# Antibody Fv design against a Rhizobium MalT-like TPR protein

The target was a MalT-like TPR region domain-containing protein from an unclassified Rhizobium, possibly a single domain of it.

Target sequence: MLAIASELAEAELWTLTALDYIAANGVSHGWTAMLHYNLGWTYYESGLYDQALICFRKDEKFQSVYGDSQTLKISRYAVVKTLRAMHNLNEAITLGRRVVEDAETAGDKAPFVCEELAECYATVGDYDMAAEFAARAYEVLSGNPVFVRDESERLAKLATLRRFIQPLDHCCLLPPAS

Starting Fv, each chain numbered sequentially: VH: QVQLVQSGAEVKKPGASVKVSCKASGYNFTHYFMHWVRQAPGQGLEYMGWINRPLFIENYAQKFQGRVTMTRDTSISTVYMEVRRLRSDDTAVYYCATGPLSDDVWGQGTLVTVSS VL: DIVMTQSPSSLSASVGDRVTITCRASQNIGNDLHWYQHEPGKAPKLLIYAANRLHGGVTSRFSGSGSGTDFTLTISTLQPEDFATYYCLQNFNSIWTFGGGTKVDIK

The two are predicted to dock like this:
Amino acid sequence: MLAIASELAEAELWTLTALDYIAANGVSHGWTAMLHYNLGWTYYESGLYDQALICFRKDEKFQSVYGDSQTLKISRYAVVKTLRAMHNLNEAITLGRRVVEDAETAGDKAPFVCEELAECYATVGDYDMAAEFAARAYEVLSGNPVFVRDESERLAKLATLRRFIQPLDHCCLLPPAS
Amino acid sequence: QVQLVQSGAEVKKPGASVKVSCKASGYNFTHYFMHWVRQAPGQGLEYMGWINRPLFIENYAQKFQGRVTMTRDTSISTVYMEVRRLRSDDTAVYYCATGPLSDDVWGQGTLVTVSS
Amino acid sequence: DIVMTQSPSSLSASVGDRVTITCRASQNIGNDLHWYQHEPGKAPKLLIYAANRLHGGVTSRFSGSGSGTDFTLTISTLQPEDFATYYCLQNFNSIWTFGGGTKVDIK
Repeated sequence: MLAIASELAEAELWTLTALDYIAANGVSHGWTAMLHYNLGWTYYESGLYDQALICFRKDEKFQSVYGDSQTLKISRYAVVKTLRAMHNLNEAITLGRRVVEDAETAGDKAPFVCEELAECYATVGDYDMAAEFAARAYEVLSGNPVFVRDESERLAKLATLRRFIQPLDHCCLLPPAS
Repeated sequence: QVQLVQSGAEVKKPGASVKVSCKASGYNFTHYFMHWVRQAPGQGLEYMGWINRPLFIENYAQKFQGRVTMTRDTSISTVYMEVRRLRSDDTAVYYCATGPLSDDVWGQGTLVTVSS
Repeated sequence: DIVMTQSPSSLSASVGDRVTITCRASQNIGNDLHWYQHEPGKAPKLLIYAANRLHGGVTSRFSGSGSGTDFTLTISTLQPEDFATYYCLQNFNSIWTFGGGTKVDIK
């Protein structure tokens, strides 16, 4: 567990020192991945998204070789979320779509990556795709009682986005007053 | 300071369920793993599994698969661990923990006693 | 699951003794091995992480060695506060396992 922004330098120093030690003294799969994951969130919470991304990509690389399906999902979500926070929307969409595609072959709906994709597409103005992925996320998350109780604002935003269509202010094909 | 505070001791009959709470404070609970460990009287430490909040994912040690459920309530920064179909050998002190990193924070433990 | 075999299960020692505890993993776990101290009525306390790295605030009387499958915890000069039970823990994969524990008692 790593401290918030006010303790960033201390958390960073101890974590990097541990990682350097592990690299020098042999392979440590669990500790290396956990340290990068935790430091990544510490950077993310501090708004240092480029440093967060470096950490989360190291965790993702580790999980793709040594992890299981659950730990890989967690790591890939963190990368997509950070890419969106950085406004690197093309990469976020590319990776997010790959994650959703891979998850579907295993019967997993990947609702949280769908949520990130909906936000990405809305930001770039592709409202049809935003609505599609928001609907996919909403279908799963609206049925999760913990999410409904705890994340009502996120759920409401998904409900809005899933109904989103081309902005009505462009309506060459629509009557002005009907 | 990071702190984990668990619910109080419980006495249950065989066949019942128990739900232990673990309230986190002093950090952003939502991004990190929470681990559960137990110790039966006269026995060693036994790892039960983990819960991860961002994706609502849980994973359990094989022994506990199908009987243990971990859930969360983010609005009060709390993780729950439930054991169903209790047996006398489920009598133990149950701990939540952040994991063996630089902080390694543990709850104070919750004694669950299963007796007929 | 990765099985951790810890020995001895118990030992008796005097203040000032050198104590050695071993842990063997059922497969190569690199240095994903950690040592905990557990006193009755308290939560477990991390002593050593990544096989031989001292956790912050832990006295240098404690040391760890080994990698792969064979690991050792050493207490160089046993003190009264060191009478406790010690556990190794592997986190090589996402489901962790503890060793069976070593109880260190007053001789």

All structures and binding effects here were predicted by computation, and none was measured.

## Round 1: light glycine 30 to tyrosine

This CDR-L1 mutation left predicted affinity about the same. Light Gly30 had only grazed target Val27, whereas the tyrosine packed against Val27 and His29. Light Asn31 and Asp32 lost their hydrogen bonds to target Ser28, perhaps cancelling the gain. The starting design remained the incumbent.

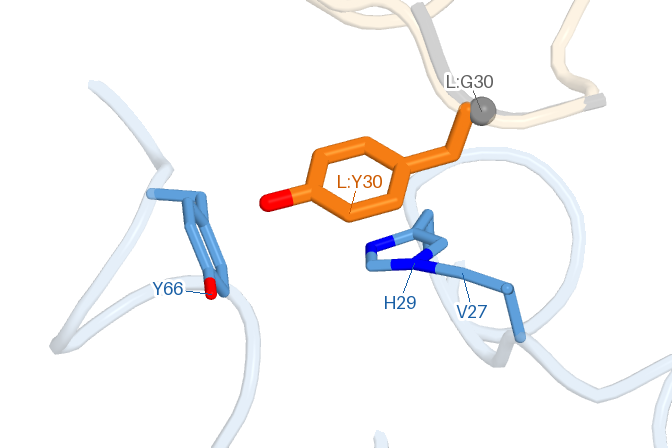
Light glycine 30 to tyrosine near target Val27, His29 and Tyr66, with the old side chain gray, the new one orange and target residues blue. The close-ups each come from a single predicted structure, whose polar contacts are dashed; the text follows the consensus of the predictions, so the two can differ.

## Round 2: light glycine 30 to aspartate, light phenylalanine 92 to tryptophan

Together these had little effect on predicted binding, and the incumbent stayed. Light Asp30 merely brushed the target loop around Ser28. In CDR-L3, light Trp92 packed on target His29 as the phenylalanine had, adding a backbone hydrogen bond to it.

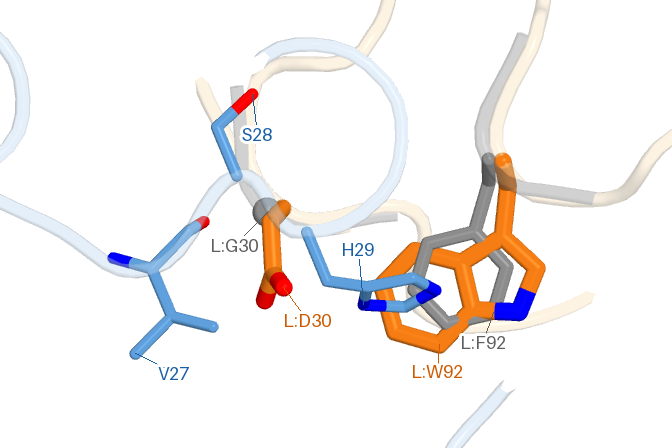
Light glycine 30 to aspartate and phenylalanine 92 to tryptophan, with target Val27, Ser28 and His29.

## Round 3: heavy asparagine 59 to tyrosine, light aspartate 32 to asparagine

The pair was predicted to weaken binding greatly and was dropped. Heavy Asn59, in CDR-H2, had scarcely reached target Asp68. Light Asp32, in CDR-L1, had hydrogen-bonded to target Ser28 and the backbone of His29 and Gly30. A carboxylate suits the exposed amides at a helix's start, so neutralizing it may have been costly. However, the mutant could not be placed reliably, leaving the cause uncertain.

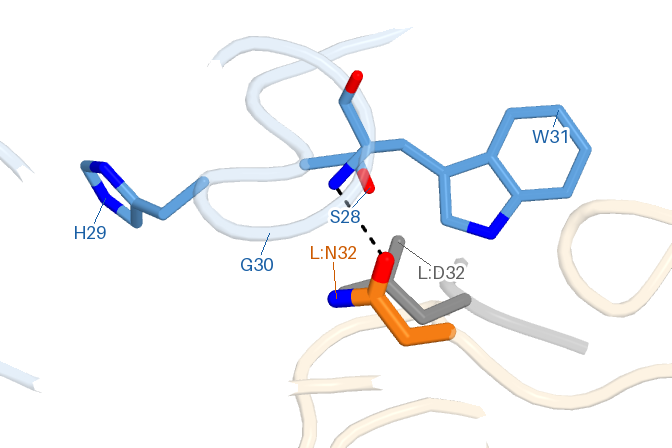
Light aspartate 32 to asparagine, with target Ser28, His29, Gly30 and Trp31.

## Round 4: heavy isoleucine 57 to valine, light serine 94 to glutamate

Predicted affinity decreased sharply, so neither mutation was kept. In CDR-H2, heavy Ile57 had packed on target Gln70 and Ile74, but the shorter valine reached only Ile74. In CDR-L3, light Ser94 had hydrogen-bonded to target Asp68. Glutamate packed on target Thr71 but put a negative charge beside Asp68. Repulsion, lost packing or both could explain the decline.

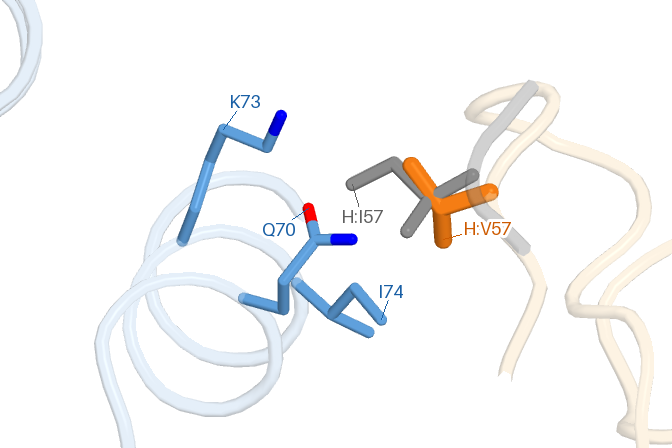
Heavy isoleucine 57 to valine, with target Gln70, Lys73 and Ile74.

## Round 5: light aspartate 32 to phenylalanine, light arginine 53 to lysine

These mutations were expected to reduce affinity substantially, and the incumbent held. Light Phe32 packed on target Gly30 and Met34 but could not reproduce the aspartate's hydrogen bonds. In CDR-L2, light Lys53 lay against target Tyr21 as arginine had, although light Asn52 lost its bond to that tyrosine. Losing the aspartate seemed the likelier cause.

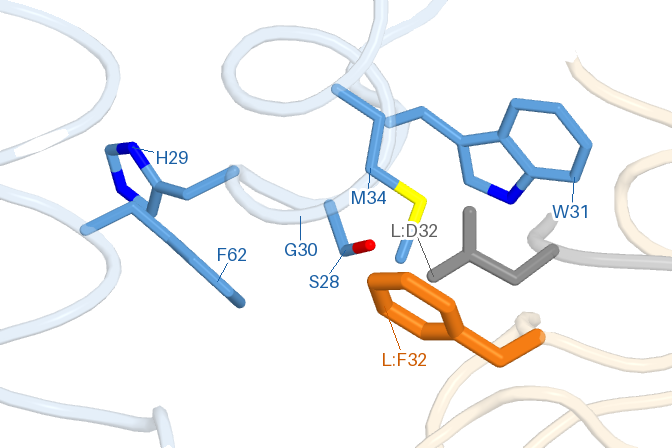
Light aspartate 32 to phenylalanine, with target Ser28 through Trp31, Met34 and Phe62.

## Round 6: heavy phenylalanine 56 to tyrosine, light arginine 53 to asparagine

Predicted binding was essentially unchanged, and the pair was set aside. In CDR-H2, heavy Tyr56 kept the packing on target Phe112, Val146 and Phe147 and added a hydrogen bond to Glu151. Light Asn53 still rested on target Tyr21, suggesting that a positive charge was dispensable there.

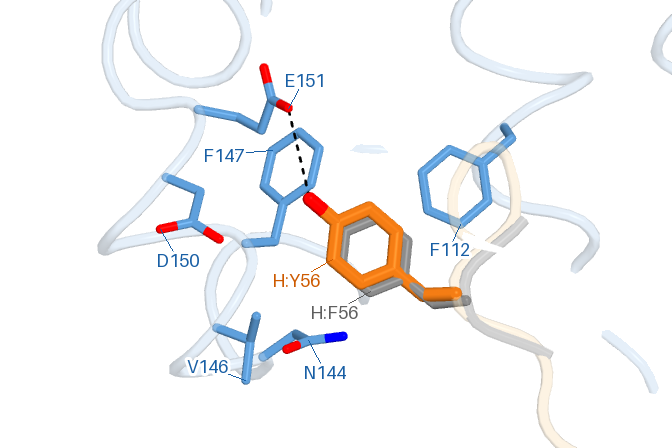
Heavy phenylalanine 56 to tyrosine, with target residues including Phe112, Val146, Phe147 and Glu151.

## Round 7: heavy phenylalanine 56 to tryptophan

Tryptophan made no clear difference to predicted affinity and was not adopted. It covered the same target residues as phenylalanine: Phe112, Val146 and Phe147. This hydrophobic patch apparently accepted different aromatic rings without rewarding extra size.

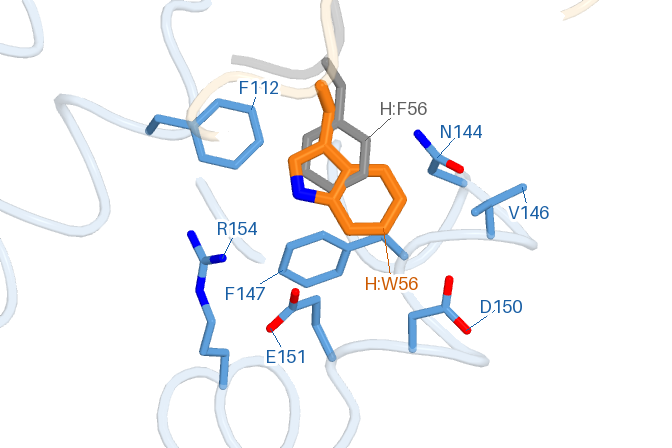
Heavy phenylalanine 56 to tryptophan, with target residues including Phe112, Val146 and Phe147.

## Round 8: heavy phenylalanine 33 to tyrosine, heavy proline 100 to glycine

The combination was predicted to strengthen binding and became the incumbent. In CDR-H1, heavy Tyr33 retained the packing on target Tyr37 and Ile74. In CDR-H3, heavy Gly100 gave up proline's contact with target Trp31 and only skimmed Met34. New hydrogen bonds joined heavy Tyr32 to target Thr42 and heavy Asn59 to target Gln70. A more flexible loop may have let the Fv settle differently, but neither mutation was tested alone.

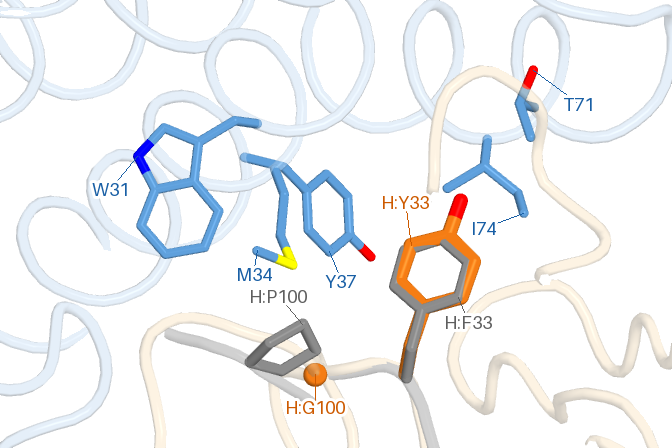
Heavy phenylalanine 33 to tyrosine and proline 100 to glycine, with target Trp31, Met34, Tyr37, Thr71 and Ile74.

## Round 9: heavy serine 102 to leucine

Leucine in CDR-H3 was expected to reduce affinity and was discarded. Heavy Ser102 had lightly touched target Met1, Leu2 and Trp31, while leucine made no consistent contact. The contacts did not clearly explain the loss.

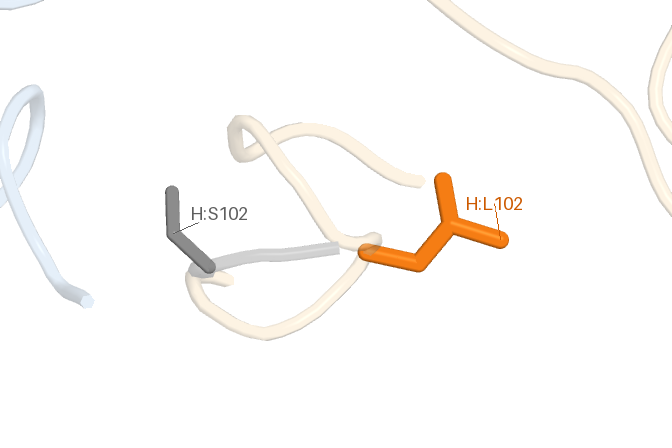
Heavy serine 102 to leucine, with the old binder laid onto the new pose and no target residue near enough to draw.

## Round 10: heavy proline 54 to alanine

Predicted affinity increased, and this CDR-H2 mutation joined the incumbent. Heavy Pro54 had packed on target Tyr77, whereas alanine just grazed Phe112. Heavy His31 traded its contacts with target Glu45 for packing on Lys81. Since alanine itself touched so little, the benefit may have come from freeing the loop's backbone.

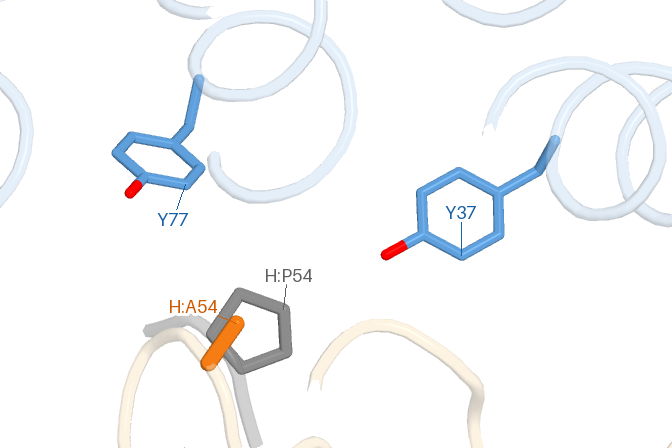
Heavy proline 54 to alanine, with target Tyr37 and Tyr77.

## Round 11: heavy asparagine 52 to histidine

Histidine in CDR-H2 was expected to enhance affinity and was carried forward. Like asparagine, it hydrogen-bonded to target Tyr37 and packed on Ile74, and its ring perhaps filled that space better. Elsewhere, heavy Thr74 gained a hydrogen bond to target Asp150, while heavy Asn28 lost contact with target Glu45.

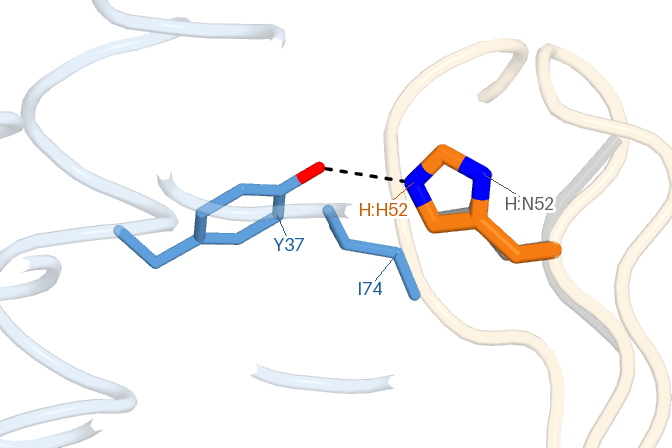
Heavy asparagine 52 to histidine, with target Tyr37 and Ile74.

## Round 12: heavy histidine 31 to valine, light asparagine 91 to phenylalanine

Predicted affinity barely moved, so the incumbent stood. In CDR-H1, heavy Val31 kept the backbone hydrogen bond to target Tyr37 and the packing on Trp41, but lost Lys81. In CDR-L3, light Phe91 packed on target Trp31 and Met34 instead of Gly30. Hydrogen bonds lost by heavy Tyr32 and light Asp32 may have offset that added hydrophobic contact.

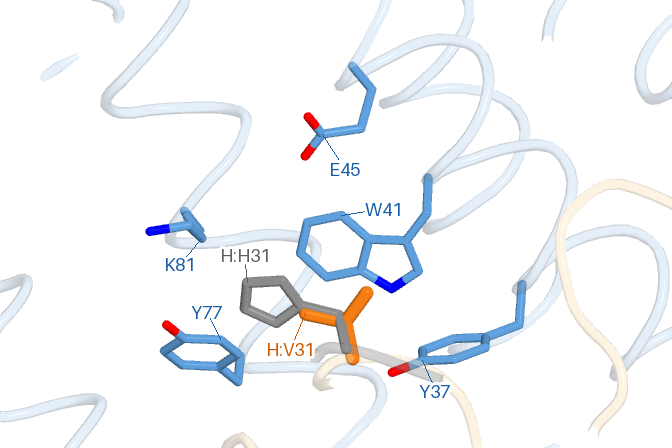
Heavy histidine 31 to valine, with target Tyr37, Trp41, Glu45, Tyr77 and Lys81.

## Round 13: heavy alanine 54 to arginine, heavy leucine 101 to tryptophan

This pair was predicted to weaken binding and was rejected. Unlike alanine, heavy Arg54 packed on and hydrogen-bonded to target Tyr77, but its charge sat near target Lys81 and Arg154. In CDR-H3, heavy Leu101 had nestled against target Trp31 and Met34, whereas the bulkier tryptophan met Ala11 and Asn38 instead. Either repulsion or displaced packing could have been responsible.

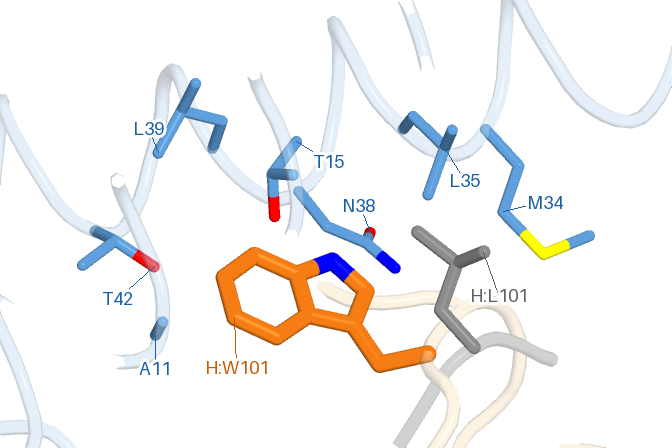
Heavy leucine 101 to tryptophan, with target residues including Ala11, Met34, Leu35 and Asn38.

## Round 14: light asparagine 31 to histidine

This CDR-L1 mutation was about neutral for predicted binding and was not retained. Light Asn31 had packed on target Ser28, while histidine only brushed Val27, suggesting that the original contact mattered little.

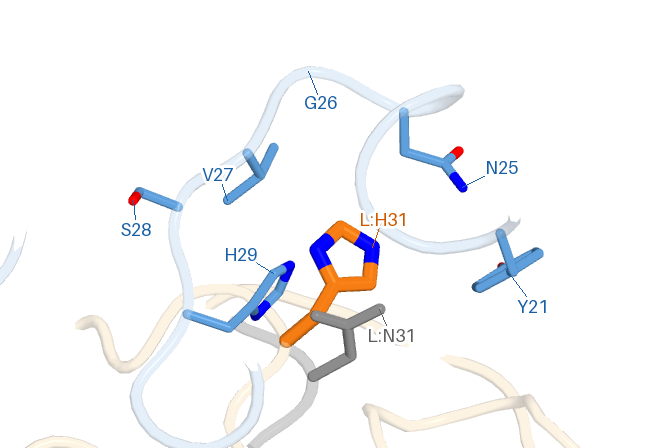
Light asparagine 31 to histidine, with target Tyr21 and Asn25 through His29.

## Round 15: heavy glutamate 58 to serine

Serine in CDR-H2 left predicted affinity much as it was, and the incumbent remained. Heavy Glu58 had only grazed target Gln70, and serine made no lasting contact. In the framework, heavy Arg72 gained a salt bridge to target Glu151 as heavy Thr74 lost a hydrogen bond to target Asp150.

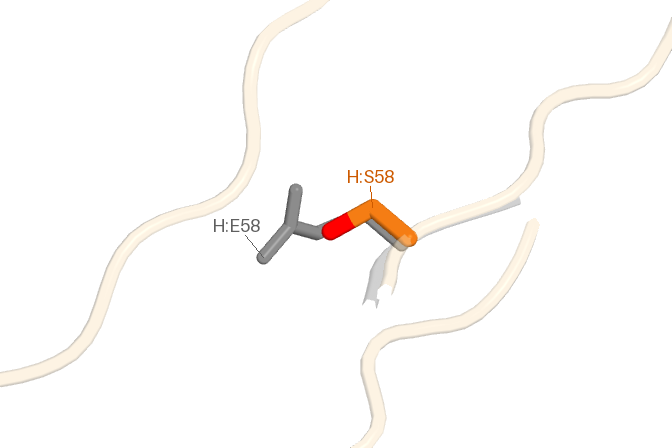
Heavy glutamate 58 to serine, with no target residue near enough to draw.

## The final design

The best design was the round 11 incumbent, carrying four heavy-chain mutations: phenylalanine 33 to tyrosine, asparagine 52 to histidine, proline 54 to alanine and proline 100 to glycine. Its interface was modelled with confidence, and its predicted affinity was far higher than at the start.

Final sequence: VH: QVQLVQSGAEVKKPGASVKVSCKASGYNFTHYYMHWVRQAPGQGLEYMGWIHRALFIENYAQKFQGRVTMTRDTSISTVYMEVRRLRSDDTAVYYCATGGLSDDVWGQGTLVTVSS VL: DIVMTQSPSSLSASVGDRVTITCRASQNIGNDLHWYQHEPGKAPKLLIYAANRLHGGVTSRFSGSGSGTDFTLTISTLQPEDFATYYCLQNFNSIWTFGGGTKVDIK

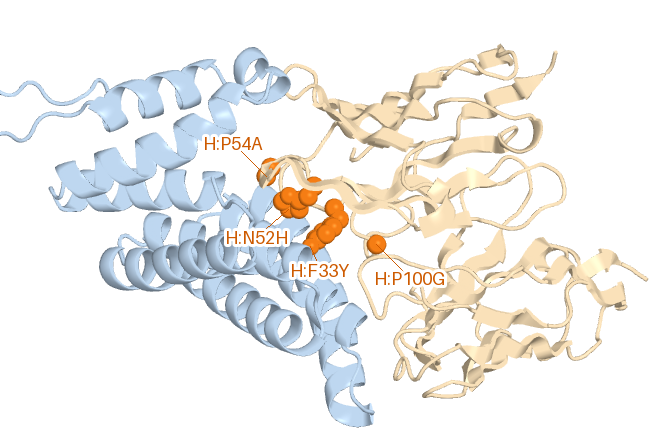
The final complex, with the target pale blue, the binder pale orange and side chains differing from the start as orange spheres.

## What the predictions favored

On the heavy chain, the predictions favored an aromatic at 56 against target Phe112, Val146 and Phe147, and histidine over asparagine at 52 against target Tyr37 and Ile74. Alanine beat proline at 54, and Tyr33 with Gly100 helped as a pair. Hydrophobic packing also came from heavy Leu55 and Ile57 around target Ile74, and from heavy Leu101 on target Trp31 and Met34.

On the light chain, they favored keeping two hydrogen-bonding residues: Asp32 at target Ser28 through Trp31, and Ser94 at target Asp68. Light positions 30 and 31 tolerated the changes tried.

Heavy Leu102 was disfavored on its own. The other warnings came from paired mutations and were less certain: avoid replacing light Asp32, shortening heavy Ile57, enlarging heavy Leu101, or placing like charges beside target Asp68, Lys81 and Arg154.